# Side-chain replacements in a minibinder for a Kuenenia DUF4878 protein

The target was a DUF4878 domain-containing protein from Kuenenia, possibly a single domain of it: MMRMGFLLWFVFFIFIFSNRLNAQEIPPDDLLYENVMSETLVPFFTACKNGDVEAITEYISDDMYEKNKVLLEQNKEYPEFLRNFYRDAIFQEEKIVKSEETIFVNVIVTFPGGYQSVAEYRLNERESKAGNTVWKITDLVNNSY

The starting binder had 66 residues: MSEKEREEFIRKKIFLSLMPKISEKVVEENKETLSEEEIAEKVKEILDALKKLPVDELKKVLKALQ

Here is the predicted structure of the unmutated complex.
Amino acid sequence: MMRMGFLLWFVFFIFIFSNRLNAQEIPPDDLLYENVMSETLVPFFTACKNGDVEAITEYISDDMYEKNKVLLEQNKEYPEFLRNFYRDAIFQEEKIVKSEETIFVNVIVTFPGGYQSVAEYRLNERESKAGNTVWKITDLVNNSY
Amino acid sequence: MSEKEREEFIRKKIFLSLMPKISEKVVEENKETLSEEEIAEKVKEILDALKKLPVDELKKVLKALQ
């Protein structure tokens, strides 16, 4: 089945990012932005929507992994909780910047009824199981409440 | 779009924020005395108890853990 909402969400990211390039911030280059969004964050959000805890674990490391390890690896109800919470959510990057070795992404999550949550994802390069270098989510900061 | 739907969303959002904080706290307090399986059971017991609380009480718990 084609994931039509997934494709439209990606297009929204591009448009919003472009509108935010009007001054004062130094975004990562287009290739780095695409790699972070399309190879890490978008698949991570998809894994959350599916409750796919094995896939989630592959996209996270450091504090993000340690804080969630017991839930991801030991809590049998967590996959269904994630699926139910994120099922109809729309993820939209608001702002992306790089500082030293860390990429910071502010993400707006919009739920049915128009309610929104905002969080800052922090990403760093880490080694994958295959041995190549990939971006992983190392921390999640700033809940909107 | 009802008030009931908004309150249910807020409750789920608060609970999602609490889950890793509870897990981290239980791990830190018990890692030297309990096995991983025992820690996971304790986390589940606490989360199950929190599911029964009204939104106001969940907000207080979240605030206390921040």

The site on the target combined a helical surface, including L71, Y78, F81 and F85, with strand and loop residues such as F111, Y115, S117, N142 and Y145. The binder's first helix lay across this surface, while its second approached target Q74 and E77. All structures and changes in binding described here were computed, not measured. Each candidate was built from, and compared with, the incumbent, the best design up to that point.

## 1. E36->D

With E36->D, the binder was predicted to hold the target less firmly. E36, in the second helix, had grazed target K69 and Q74, whereas aspartate made no steady contact. The shorter acid probably could not reach as far, and E36 was kept.

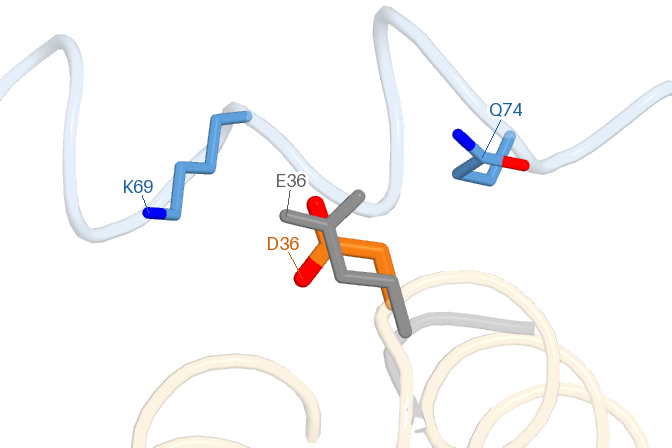
E36->D near target K69 and Q74, with the old side chain gray, the new one orange and target residues blue. Here and below, any dashes link polar atoms that lie close in one sampled model; the text follows the consensus of the predictions, so the two can differ.

## 2. R6->M/K13->E

The R6->M/K13->E variant was predicted to associate far more readily than the incumbent. Both positions lay in the first helix. R6 had lacked a steady partner, but methionine packed against target Y115. K13 had rested against target F85, S117 and Y145; glutamate lay against F85 and Y115 and formed hydrogen bonds with Y115, S117 and Y145.

A carboxylate can accept hydrogen bonds from hydroxyl groups, and methionine fits well against aromatic rings, so either replacement could have helped. The pair became the incumbent.

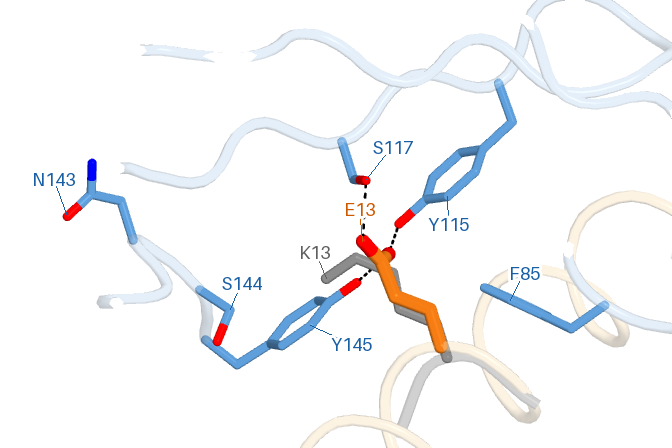
K13->E among target F85, Y115, S117 and Y145.

## 3. F15->W

In the model, F15->W strongly disfavored complex formation. Both rings packed on target F81, but further back along the first helix, binder I10 and E13 lost their contacts with target Y115, which met binder M1 and F9 instead. The larger ring may have shifted the helix. F15 stayed.

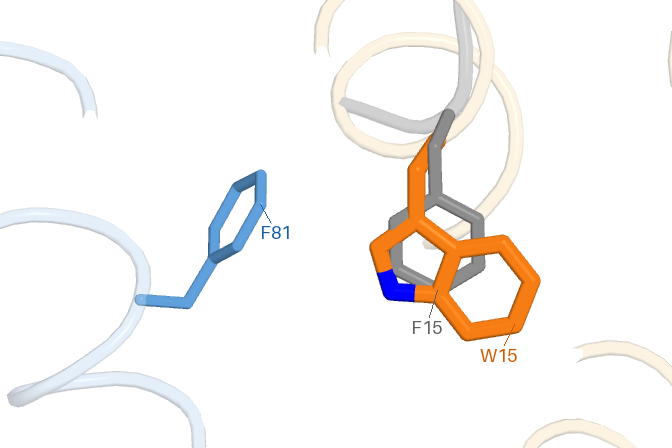
F15->W beside target F81.

## 4. F9->R

The F9->R variant was expected to bind much less strongly. F9, in the first helix, had packed against target F111, and arginine touched both F111 and Y115. The contacts alone did not explain the loss, although a charged group is plausibly a poor substitute for a phenyl ring among aromatic neighbors. F9 was retained.

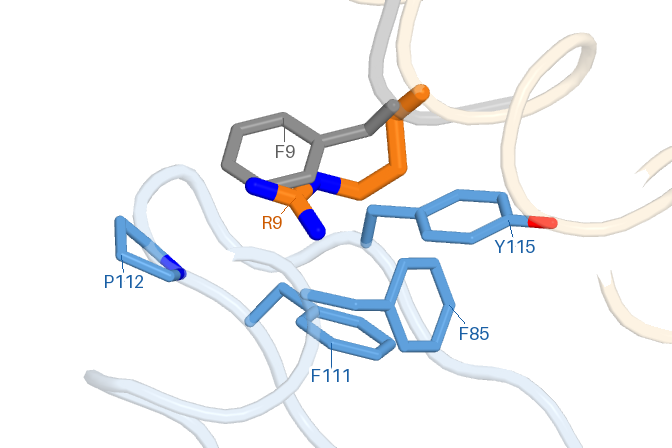
F9->R near target F85, F111, P112 and Y115.

## 5. M6->K/E13->K

With M6->K/E13->K, the modelled binder held the target far less firmly. K6 still lay against target Y115. K13 touched target F85 and Y145 and bonded to the backbone of Q116, but lacked glutamate's hydrogen bonds to Y115, S117 and Y145. Their loss was a likely cause, though the new charge at position 6 may also have mattered. Neither replacement was kept.

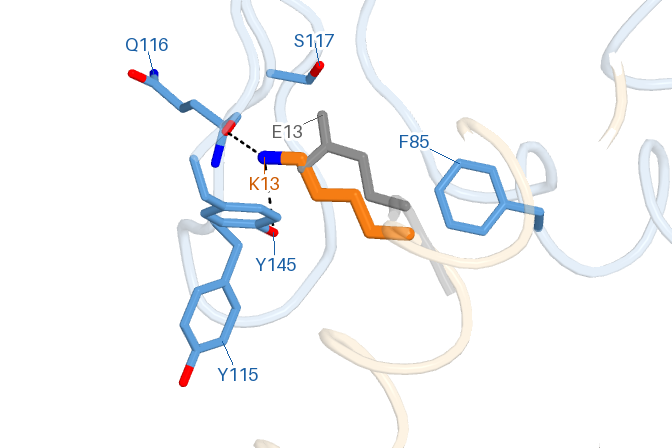
E13->K among target F85, Y115, Q116, S117 and Y145.

## 6. E13->R

The E13->R variant was computed to associate less readily than the incumbent. Arginine packed on target F85 and Y145 but made none of glutamate's hydrogen bonds, and binder I10 and I14 lost contact with target Y115 and Y145, respectively. Because M6 was unchanged, this candidate showed that position 13 mattered in its own right, probably as a hydrogen-bond acceptor. E13 remained.

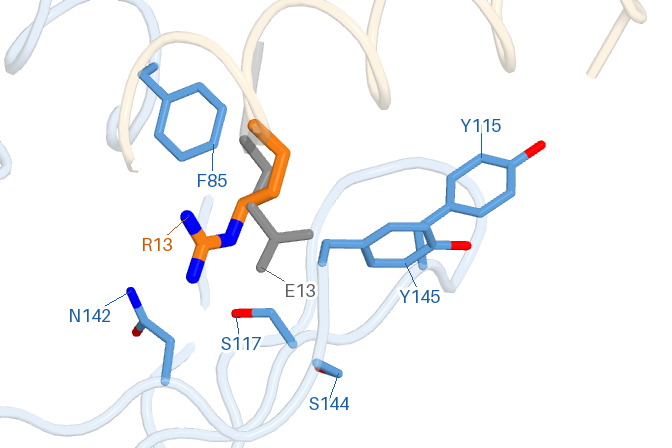
E13->R among target F85, Y115, S117 and Y145.

## 7. S17->Q/E36->D

Relative to the incumbent, S17->Q/E36->D left predicted complex formation about the same. In the first helix, serine's hydrogen bond to target N142 gave way to glutamine packing against that residue. In the second, aspartate lost the salt bridge that E36 now made with target K69. Since E36->D alone had been unfavorable, glutamine may have offset it. The incumbent stood.

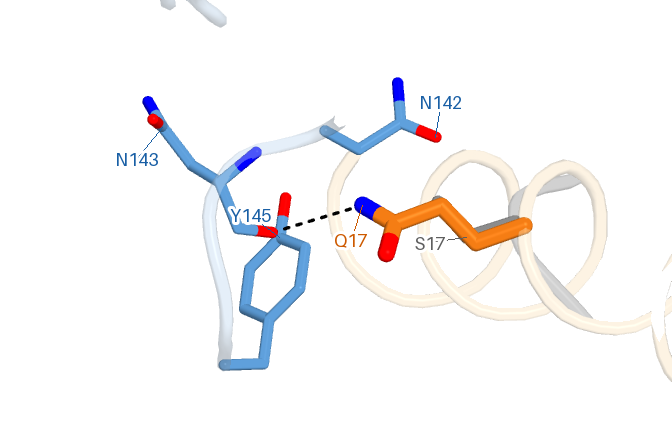
S17->Q near target N142, N143 and Y145.

## 8. P20->I

The P20->I variant was predicted to bind more strongly. P20 had packed on target K67 and L71, while isoleucine only brushed K67, N68, L71 and Y78. Nearby, however, binder L16 gained contact with target Y78 and binder S23 with L71, although binder V43 and L62 lost contacts elsewhere.

Proline lacks the backbone amide hydrogen that a regular helix uses, so removing it may have let the first helix settle better against the target. This candidate became the incumbent.

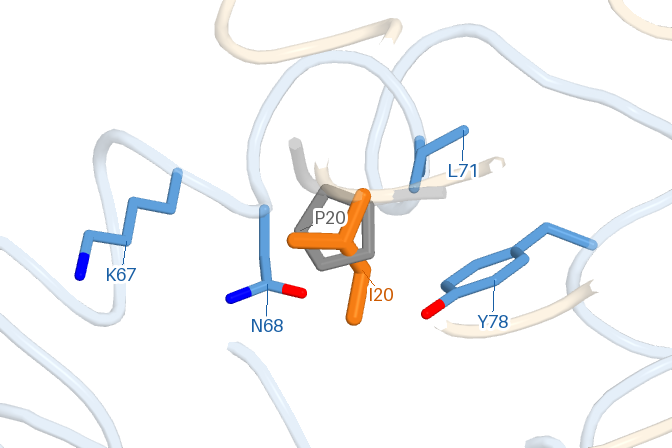
P20->I facing target K67, N68, L71 and Y78.

## 9. E36->D

With E36->D in this new background, the binder was predicted to hold the target less firmly. Glutamate had formed a salt bridge with target K69 while lying close to the like charge of target E73. Aspartate lost the bridge but stayed near E73, apparently keeping the repulsion without the attraction. E36 was again retained.

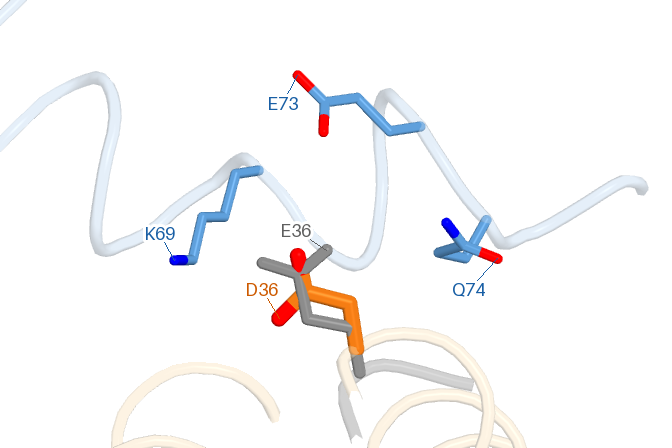
E36->D near target K69, E73 and Q74.

## 10. K12->Y

The K12->Y variant was modelled as associating far less readily than the incumbent. K12, in the first helix, had packed on target F85, and tyrosine extended that contact to F81 and N84. The broader contact did not account for the result; perhaps a rigid ring fitted this spot less well than a flexible chain. K12 stayed.

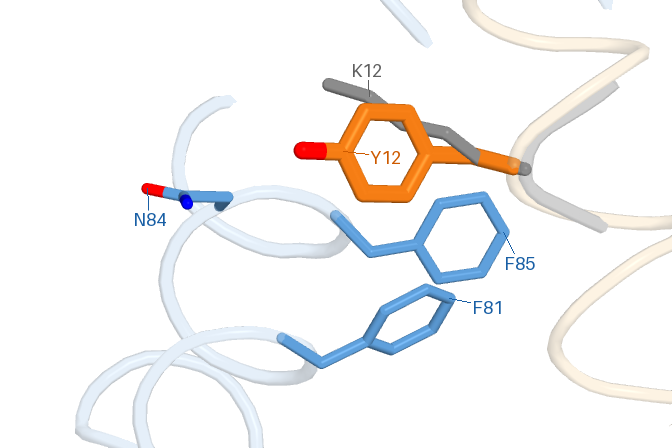
K12->Y beside target F81, N84 and F85.

## 11. S17->Q

On its own, S17->Q favored complex formation in the model. Serine had only grazed target Y145 in this incumbent, whereas the longer glutamine packed against target N142. The binder's terminal Q66 also gained a hydrogen bond to the backbone of Y145.

Glutamine's reach and its greater preference for helices may both have contributed. The result was consistent with opposing effects in candidate 7, although that candidate still had P20. The Q17 design became the incumbent.

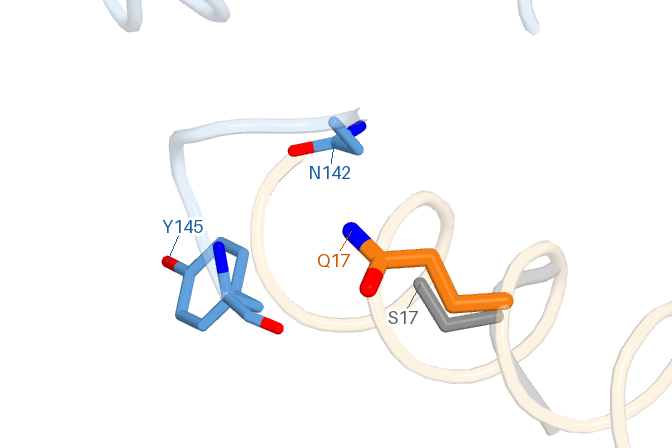
S17->Q beside target N142 and Y145.

## 12. F9->E/L62->F

The F9->E/L62->F variant was predicted to bind much less strongly. F9 had packed against target F85, F111 and P112; glutamate touched F111 and Y115 instead. In the third helix, L62 had brushed target Y145, but phenylalanine found no steady partner, and binder Q66 lost its bond to Y145. A charge at position 9 was again suspect, though the two effects could not be separated. Both replacements were dropped.

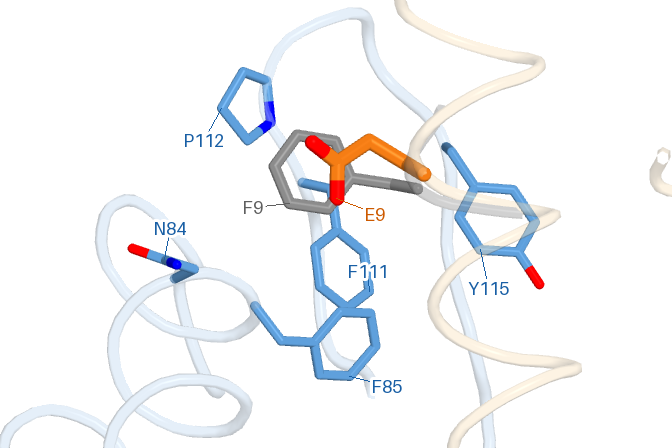
F9->E near target F85, F111, P112 and Y115.

## 13. F9->K

With F9->K, the computed binder held the target less firmly. Lysine touched target F111 and Y115 and formed a hydrogen bond to the backbone of F85, but gave up the ring's packing on F85 and P112. Binder E5 and M6 also lost contact with target P112 and G113, and binder E13 lost a bond to N142. The new hydrogen bond apparently could not make up for these losses, so F9 remained.

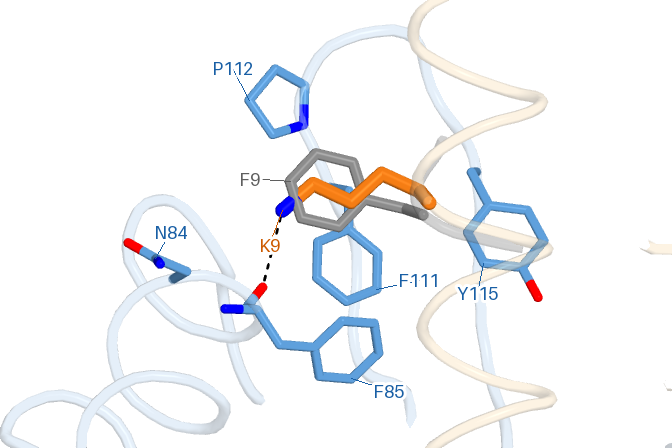
F9->K near target F85, F111, P112 and Y115.

## 14. K12->N/S23->D

The K12->N/S23->D variant was expected to associate far less readily than the incumbent. N12 still touched target F85, while D23, later in the same helix, added target V70 to serine's contact with L71. Binder F9 lost its packing on F85, and E13 its bond to target N142. An acid against nonpolar side chains may have been costly, as may the weak helix preference of both new residues. Neither was carried forward.

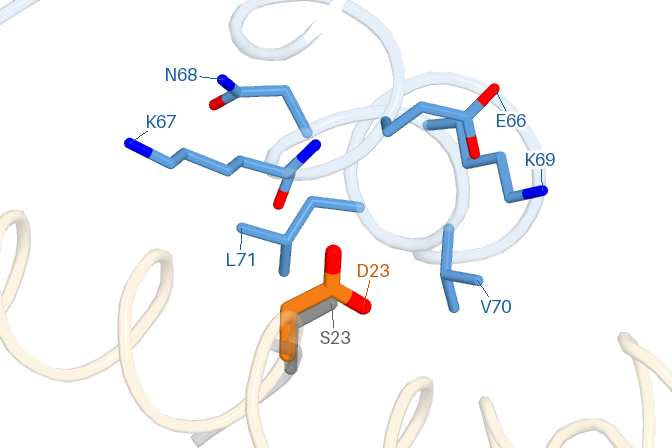
S23->D near target K67, V70 and L71.

## 15. F15->Y/I20->E

Relative to the incumbent, F15->Y/I20->E was predicted to disfavor complex formation greatly. Tyrosine preserved the packing on target F81. Glutamate exchanged isoleucine's light contacts for a hydrogen bond to target N68, and binder E13 lost its bond to N142. Both replacements brought polar groups toward a largely hydrophobic patch, so either could have been responsible. F15 and I20 were kept.

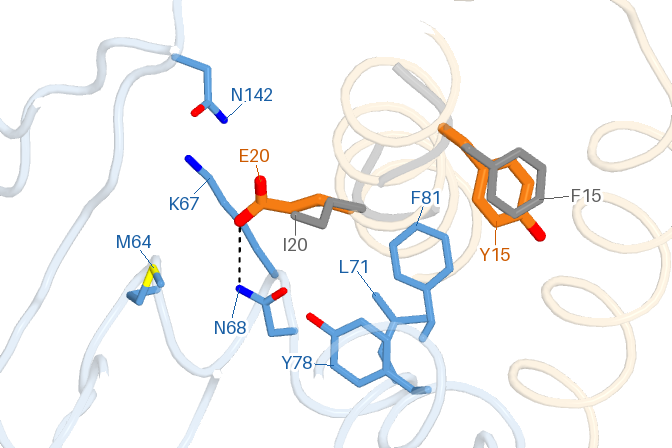
F15->Y/I20->E facing target K67, N68, L71, Y78 and F81.

## 16. E13->H

The E13->H variant bound much less strongly in the prediction. Histidine kept the packing on target F85 and Y115 and a hydrogen bond to Y115, but lost the bonds to S117 and N142 and the packing on Y145. An imidazole ring apparently could not serve as many donors as the carboxylate had. E13 stayed.

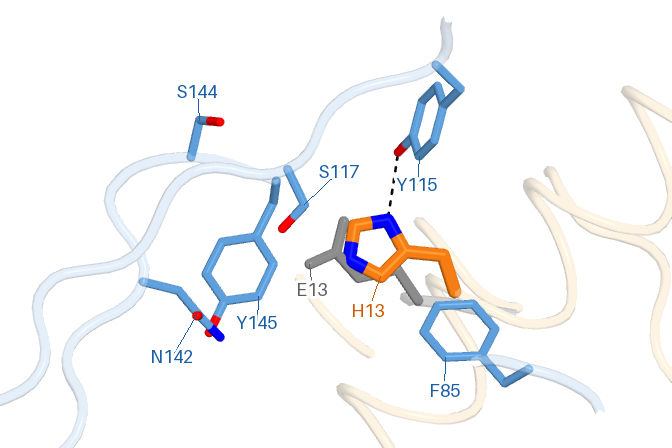
E13->H among target F85, Y115, S117, N142 and Y145.

## 17. I10->E/Q66->N

With I10->E/Q66->N, the binder was predicted to hold the target about as firmly. E10, in the first helix, kept isoleucine's contact with target Y115 and added a hydrogen bond to Y145. The shorter N66 lost the bond to the Y145 backbone, and binder E13 lost its bond to target N142. Gains and losses may have balanced, and the incumbent was unchanged.

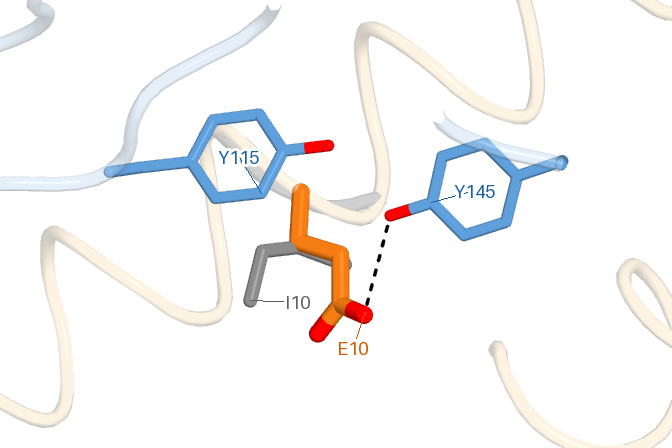
I10->E beside target Y115 and Y145.

## What the predictions favored

The best design overall was candidate 11, carrying R6->M/K13->E/S17->Q/P20->I. Its modelled interface was confident, and it was predicted to bind far better than the starting design.

Its sequence was: MSEKEMEEFIRKEIFLQLMIKISEKVVEENKETLSEEEIAEKVKEILDALKKLPVDELKKVLKALQ

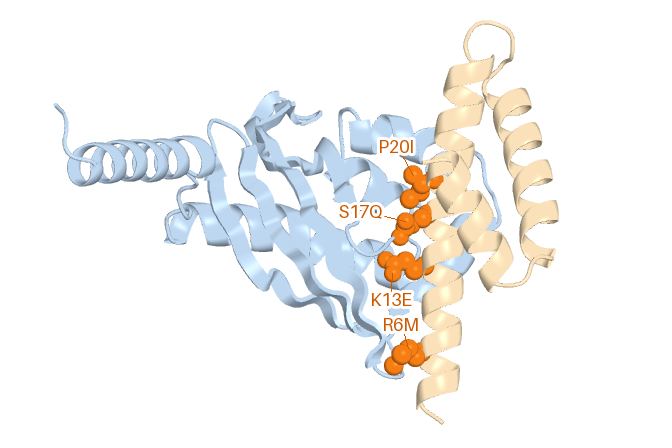
The final complex, with the target pale blue, the binder pale orange and the side chains that differ from the start as orange spheres.

The predictions favored a binder whose first helix covered the target's aromatic surface. Phenylalanine suited position 9, against target F85, F111 and P112, and position 15, against F81. Binder L16 and M19 completed this face, though neither was varied. Methionine at position 6 met target Y115, but its benefit was never isolated.

Polar positions needed particular chemistry and reach. The models preferred glutamate at 13 for the donors of target Y115, S117 and N142, glutamine at 17 beside N142, and glutamate at 36 to reach K69. They also favored flexible lysine at 12 and isoleucine over proline at 20.

The replacements to avoid, by these predictions, were charges at 9, basic residues or histidine at 13, tyrosine at 12, tryptophan at 15 and aspartate at 36. Added polarity at 15, 20 and 23 was also suspect, although it was tested only in pairs of replacements.